# Nanobody design against a bacterial carboxymuconolactone decarboxylase-like domain-containing protein

Target sequence: MSNEEARKRTQETAKRLFAGGAKLDPPYLLWREFDRDLANDFSMFITGNLYSRTVLTLPERQMVACAMLAALRAGDELRLHVNAALNVGCDPKKLAEVFFQVATYAGMPAVNEALHVYKEVLTERGQWPLK

Starting nanobody, numbered sequentially: QVQLQESGGGLVQAGGSLRLSCAASGRTDDFNVMGWFRKAPGKEREFVAAILLFYDVIYYADSVKGRFAFSRDNAKNTVYLQMNSLKPEDTAVYYCVAGELSSGSLRRYKKYNYWGQGTQVTVSS

Computed backbone of the complex, before any changes:
């Protein structure tokens, strides 16, 4: 696949994931401060090549990402991906269930932290309480 | 060198619309962000909107979100700002900007290397 094709897929996927405006900086900007080539390569691999795959739909893929980030206790990155999940049409009740499932491998403190982040994001978007 | 040329400003009644354009020329691979700032008399320069070119992702100031639409012509180094539902408080000189930005800097006017000459937008009540 040409760099131009990977770049176009990166842009198409990023528009879906990062919809909703200037509140969130993608980690790409931080990566660029260290190395422009690596930032571009990682962005094309992750956003362009991995997140554009269709074996999982994009909402399903974002639910998987949210579960892993909750388990890792990566709150800032989780906030980014909760927004991405909602932007791509993930069912908010399904996403809540994903966070409860995290208990099976990461325990209730990880669940509680993820639910706090999720409630904050839902509130900011005018989607709290869940229907 | 990078040069930015704005157009499309003018006088419009409140509730009206204007479309600003900005064409970039020169070494356009020297920047990763294009955007718009505005300056009203007696106020500091205010962030309006920006696009992160690698992702083609757009950021808006809260004060304009939902009313302004930023877009880019992929075949040209040209960006547009569609301004709808204009209010008197939108009156300002609008500047097209470009820069090599880092994390946390998209909203900070001092981080932009290239500035257009500005175009006046006046919104009458």

All structures and outcomes here were computed, and no binding was measured.

## Around target L29 and E33

The first candidate, L106I in CDR3, gave a predicted gain. Leucine had only grazed target D25 and L29, whereas isoleucine packed against L29, perhaps because its earlier branch point suited that hydrophobic neighbour. In CDR2, binder I58 gained a backbone hydrogen bond with target A22, binder Y59 switched its hydrogen bond from target L24 to D25, and binder Y55 lost its packing on target F18. This candidate became the current lead.

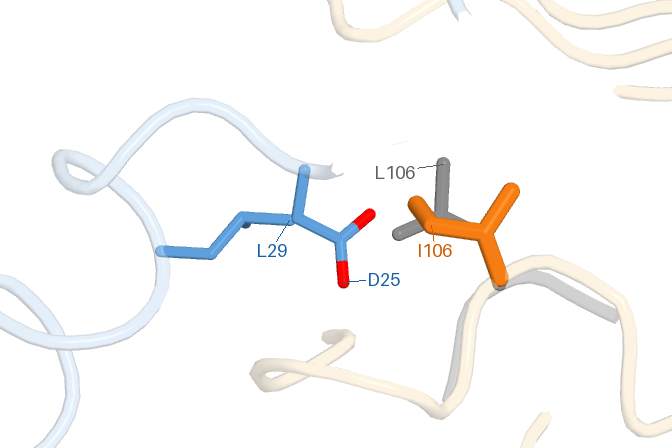
L106I beside target D25 and L29, with the old side chain gray, the new one orange and target residues blue. Here and below, any dashes link polar atoms that lie close in one sampled model; the discussion ignores those that don't recur across predictions.

L101V, also in CDR3, was predicted to be tolerated, with no advantage over the current lead. Both leucine and the shorter valine merely brushed target L29, so there was probably little packing to lose. L101 was retained.

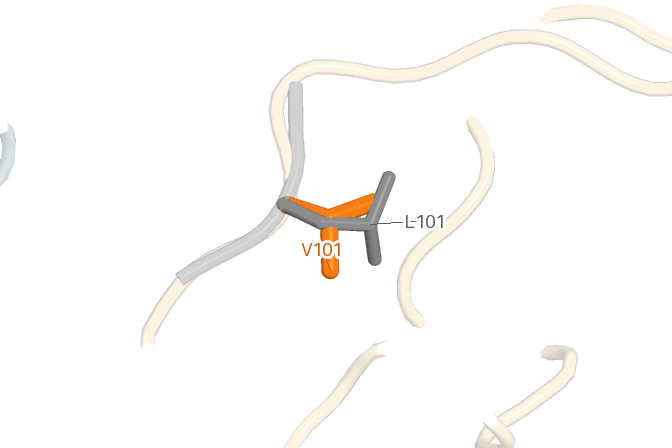
L101V, with no target residue close enough to be drawn.

N32W in CDR1 produced a large predicted loss. Asparagine had rested against target R32, and tryptophan reached L29 as well. Some contacts formed elsewhere, but binder L53 and I58 lost their backbone hydrogen bonds to target Q11 and A22, and binder Y59 came away from A22. The bulky ring may have displaced CDR2, and the mutation was dropped.

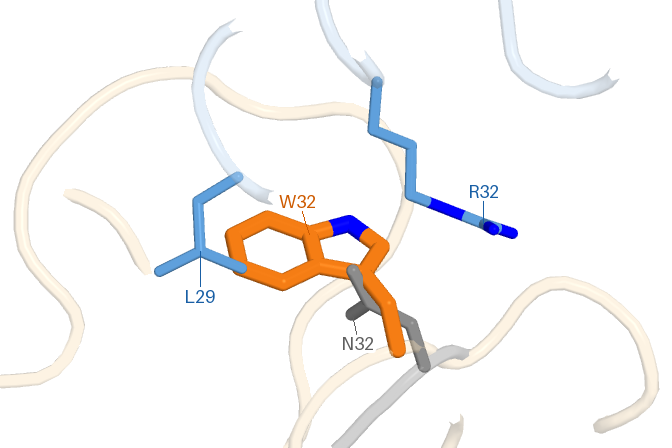
N32W with target L29 and R32.

With S103T in CDR3, predicted binding was essentially unchanged. The serine had made a backbone hydrogen bond to target E33, while threonine only skimmed D25, L29, L30 and E33. That bond therefore seemed dispensable, but the swap offered nothing and was not kept.

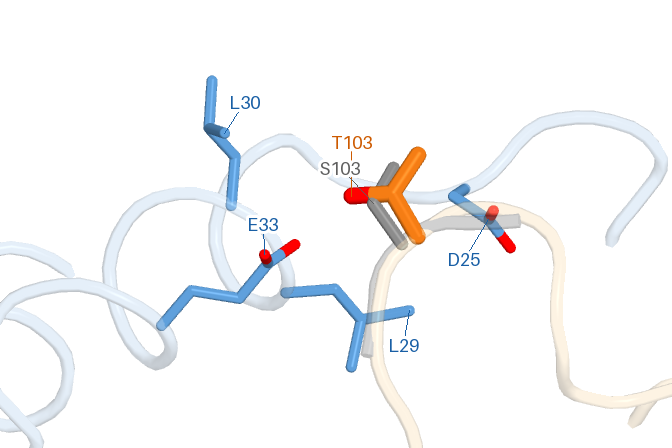
S103T among target D25, L29, L30 and E33.

Combining L52I in CDR2 with S102V and S103T in CDR3 made predicted binding much weaker. I52 covered target P26, Y28 and L29, as leucine had. Position 102 gave up packing on target E33 for a faint contact with L29, while T103 packed against E33 and hydrogen-bonded to it. The CDR2 backbone bonds to target Q11 and A22 disappeared. Adjacent β-branched residues may have constrained CDR3, but no single mutation could be blamed, and the current lead stood.

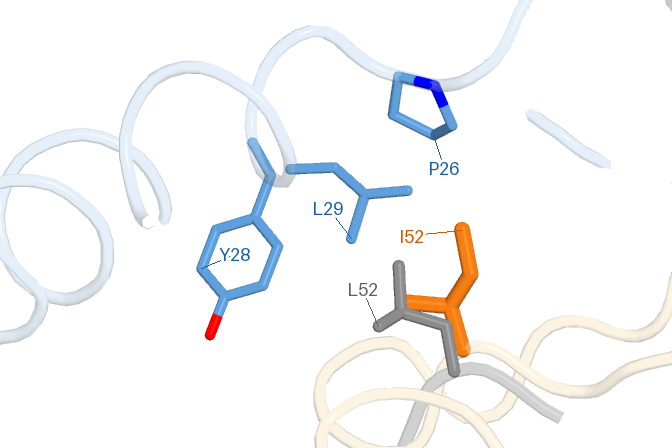
L52I against target P26, Y28 and L29.

S102V alone was predicted to be neutral. Valine lay against target E33 just as serine had, suggesting that the hydroxyl was unnecessary and that this mutation did not by itself explain the preceding loss. The current lead stayed the same.

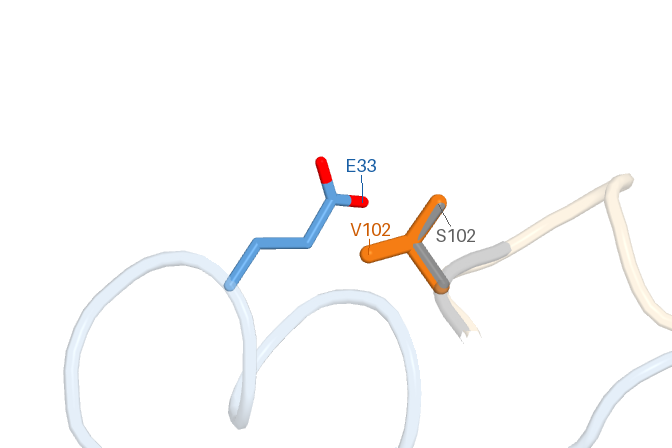
S102V next to target E33.

## The CDRs along the target's Y28–R36 stretch

A candidate carrying N32K in CDR1, F54I in CDR2 and L101G in CDR3 showed a large predicted loss and was discarded. It could not be placed reliably on the target, so its contacts were unknown. In the current lead, N32 lay against target R32, L101 grazed target L29, and F54 packed against target R7, Y28, N40 and S43, with a backbone hydrogen bond to Q11. A positive charge beside arginine, removal of a well-embedded ring and a more flexible CDR3 were all plausible, inseparable causes.

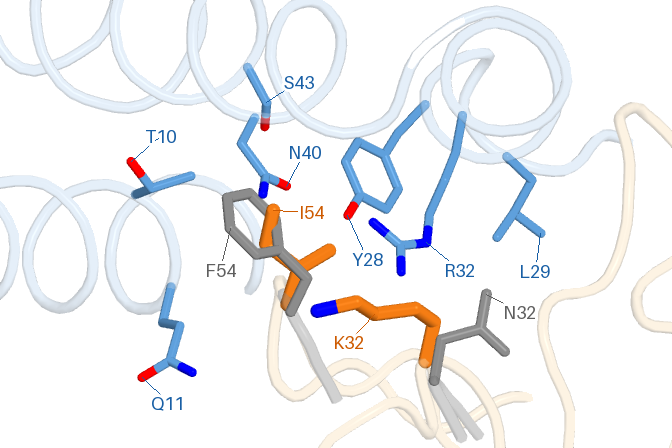
F54I and N32K near target Q11, Y28, L29, R32, N40 and S43.

Together, L52I in CDR2 and G99V and S102V in CDR3 were predicted to be advantageous. I52 kept the packing on target P26, Y28 and L29, V102 only lightly touched L29 and E33, and neither glycine nor valine at 99 had a stable target contact. The new interactions lay elsewhere: binder D30 formed a backbone hydrogen bond to target R32 and a salt bridge with R36, and binder F54 reached target M44.

The CDR2 backbone bonds to target Q11 and A22 were lost again, so their absence alone could not account for the earlier losses. Valine at 99 may have stiffened the base of CDR3, although that mutation was never tested alone. All three mutations were carried into the current lead.

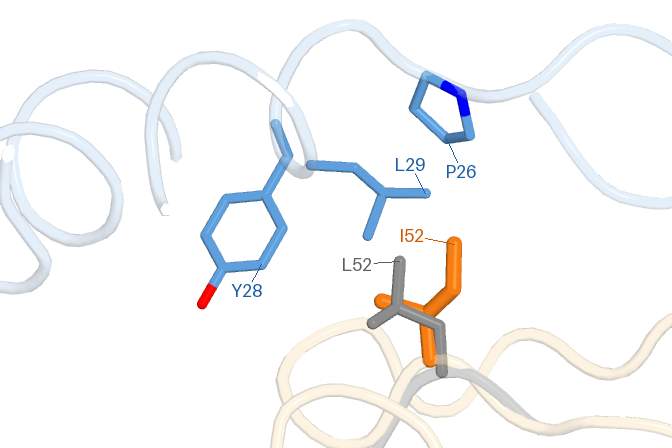
L52I with target P26, Y28 and L29.

N32Q in CDR1 weakened predicted binding and was not adopted. Glutamine preserved the amide and the contact with target R32, but its extra length brought it against L29, as had happened with tryptophan. Both results suggested that this position suited a compact side chain, and that touching more of the target was not necessarily helpful.

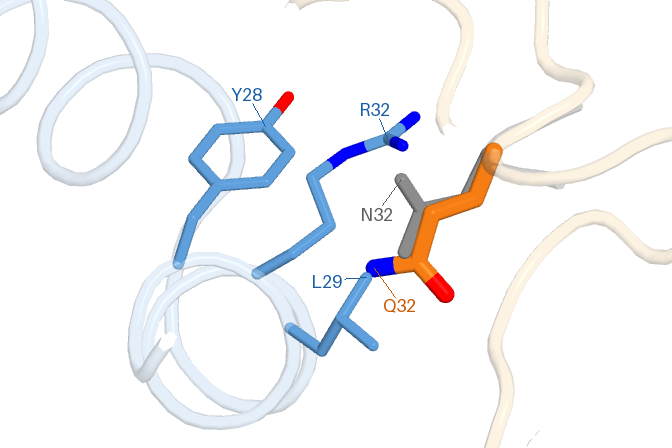
N32Q near target Y28, L29 and R32.

K111S in CDR3 brought a predicted gain and joined the current lead. Neither lysine nor serine made a lasting contact with the target, although binder D29 in CDR1 acquired a backbone hydrogen bond to target R36. The effect was presumably indirect, through loop shape or reduced positive charge, and the contacts did not settle which.

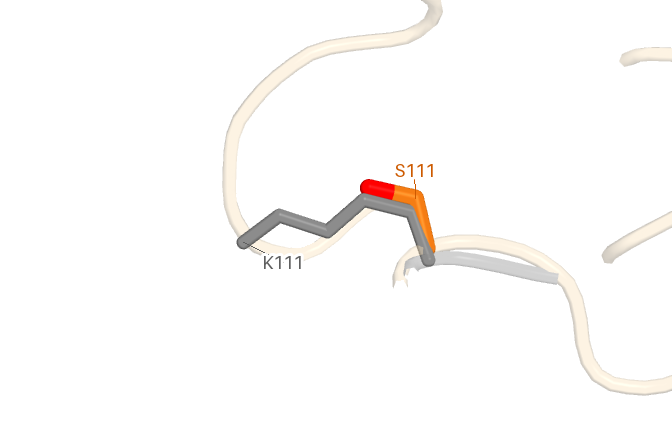
K111S, with no target residue near enough to appear.

## CDR2 and neighbouring CDR1

Y55A in CDR2 was predicted to be damaging. Tyrosine had packed against target T10, A14, F18, P26, Y28 and S43 and hydrogen-bonded to S43, whereas alanine only skimmed T10, Q11 and A14. Binder D56 also lost its salt bridge with target K15, and binder V57 left target A14. New backbone bonds to target R7 and A22 apparently could not replace a ring that filled a largely hydrophobic pocket and offered it a hydroxyl. Y55 stayed.

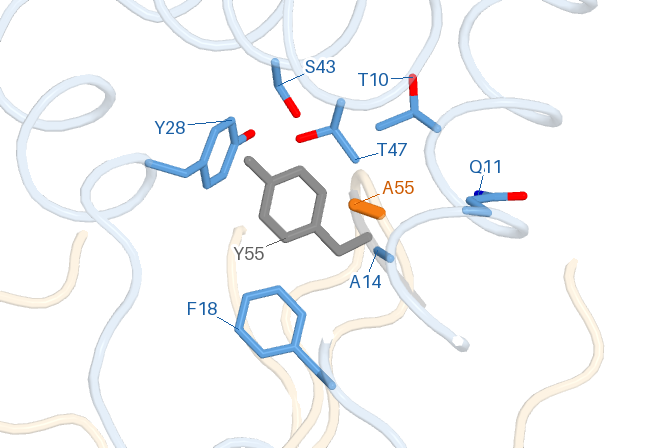
Y55A amid target T10, Q11, A14, F18, Y28, S43 and T47.

Predicted binding was weaker with V33P in CDR1, so valine was retained. It had made only a marginal contact with target L29, and proline made no consistent one. Binder N32 gained a hydrogen bond to target Y28, but binder F54 lost its packing on M44. Proline restricts the backbone and lacks an amide hydrogen, so it may have disturbed the support for the neighbouring loops.

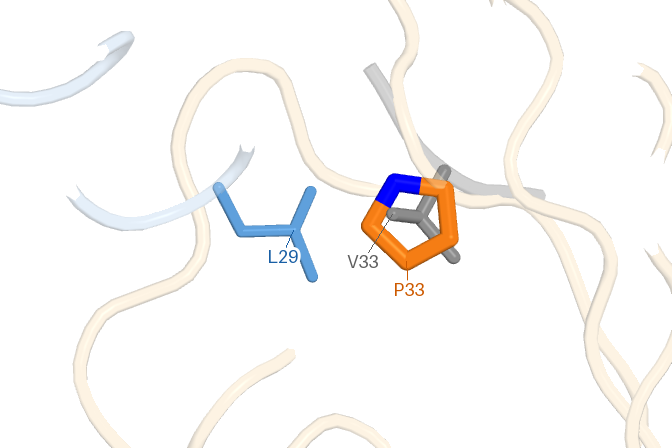
V33P beside target L29.

Y59N in CDR2 led to a predicted loss and was set aside. Tyrosine had hydrogen-bonded to the backbone of target F18, while asparagine just brushed G21 and A22. Binder F54 and V57 lost their packing on target M44 and A19, respectively, and the salt bridge from binder R107 to target D25 broke. Though polar, asparagine was probably too short to hold this edge of the interface.

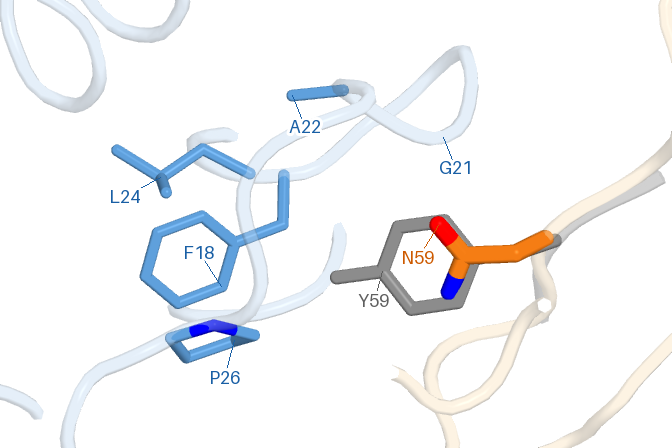
Y59N near target F18, G21, A22, L24 and P26.

The CDR2 reversion I52L weakened predicted binding, and isoleucine was kept. Both isomers packed against target P26, Y28 and L29. With leucine, binder S105 gained a hydrogen bond to target D25, but binder D29 and Y59 lost theirs to target R36 and F18, and binder V57 left target A19. This isolated a benefit of isoleucine in the current lead, perhaps through how its shape seated the surrounding loops. The earlier candidate with L52I, S102V and S103T showed that it did not guarantee a gain.

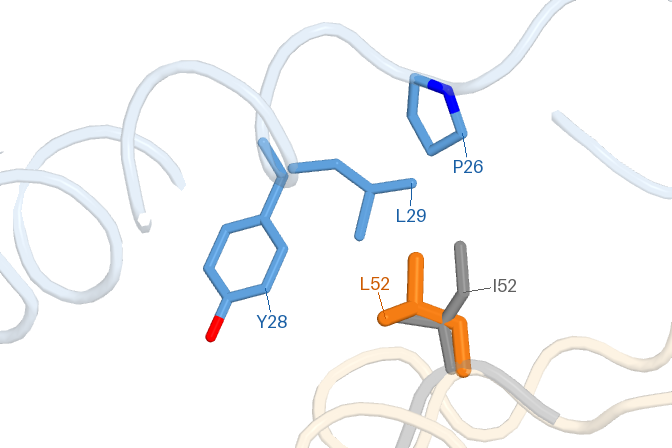
I52L against target P26, Y28 and L29.

I52R and Y59N in CDR2, combined with R107N in CDR3, were predicted to be severely damaging. No dependable binding pose emerged, and none was carried forward. I52 had covered target P26, Y28 and L29, Y59 had bonded to the target F18 backbone, and R107 had packed against target K23 and paired with D25. Placing a charge on a hydrophobic patch and removing a salt bridge could each have added to the cost seen with Y59N alone.

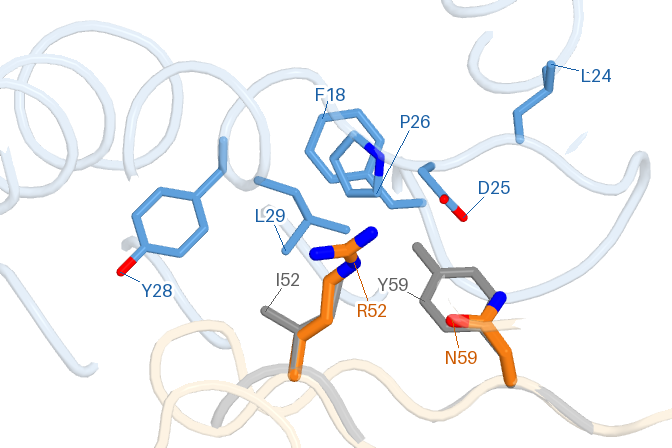
I52R and Y59N, laid onto the earlier design's pose, with target F18, L24, D25, P26, Y28 and L29.

## Near target R36 and Q11

D29H in CDR1 left predicted binding about the same. Histidine preserved the backbone hydrogen bond to target R36, consistent with an interaction that did not need an acidic side chain. The current lead kept D29.

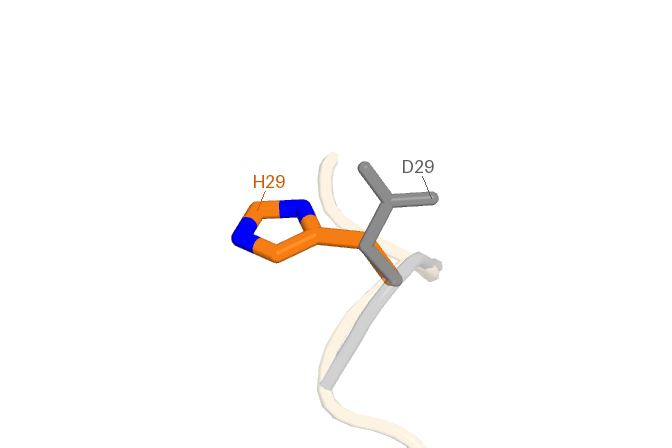
D29H, with no target residue within drawing range.

L53I in CDR2 was predicted to be tolerated but brought no gain, and was not retained. Either isomer made only glancing contact with target Q11, which probably left little to distinguish them.

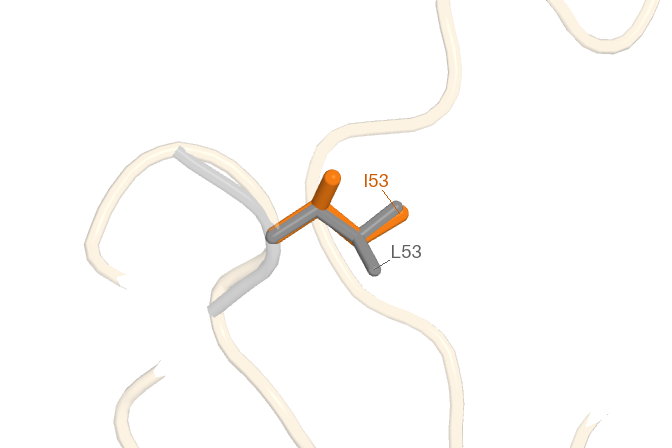
L53I, with no target residue close enough to show.

## The whole interface

The best design carried L52I, G99V, S102V, L106I and K111S. Its predicted binding was much stronger than that of the starting nanobody, and its interface was modelled with confidence.

Final sequence: QVQLQESGGGLVQAGGSLRLSCAASGRTDDFNVMGWFRKAPGKEREFVAAIILFYDVIYYADSVKGRFAFSRDNAKNTVYLQMNSLKPEDTAVYYCVAVELVSGSIRRYKSYNYWGQGTQVTVSS

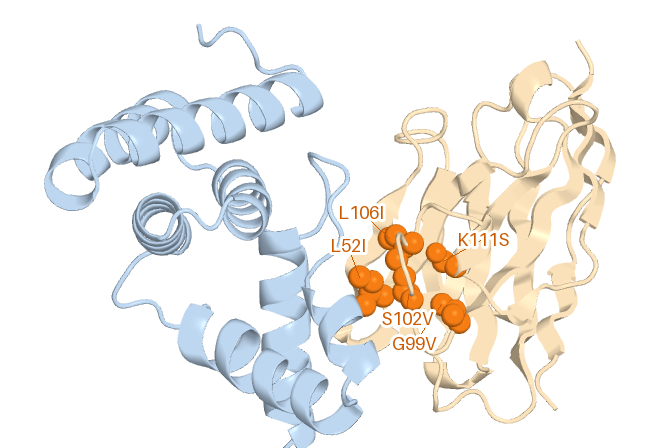
The final complex, with the target pale blue, the binder pale orange and side chains that differ from the start as orange spheres.

The predictions favored a hydrophobic and aromatic core in CDR2. Binder position 52 did best with isoleucine against target P26, Y28 and L29. Y55 supplied a large ring between target helices and a hydrogen bond to S43, while Y59 supplied the reach to the target F18 backbone. F54 sat against target R7, Y28, N40, S43 and M44, though it was never mutated alone.

Complementary charges surrounded this core: binder D30, D56, D62 and R107 paired with target R36, K15, K23 and D25, respectively, although none was tested individually. The predictions also favored compact asparagine at binder position 32 beside target R32, isoleucine at 106 near target D25 and L29, and serine over lysine at 111. Binder positions 29, 53, 101, 102 and 103 tolerated the single substitutions tried.

The predictions argued against enlarging binder position 32, putting proline at 33, shrinking either tyrosine at 55 or 59, and assuming that individually tolerated CDR3 mutations would remain harmless within a larger combination.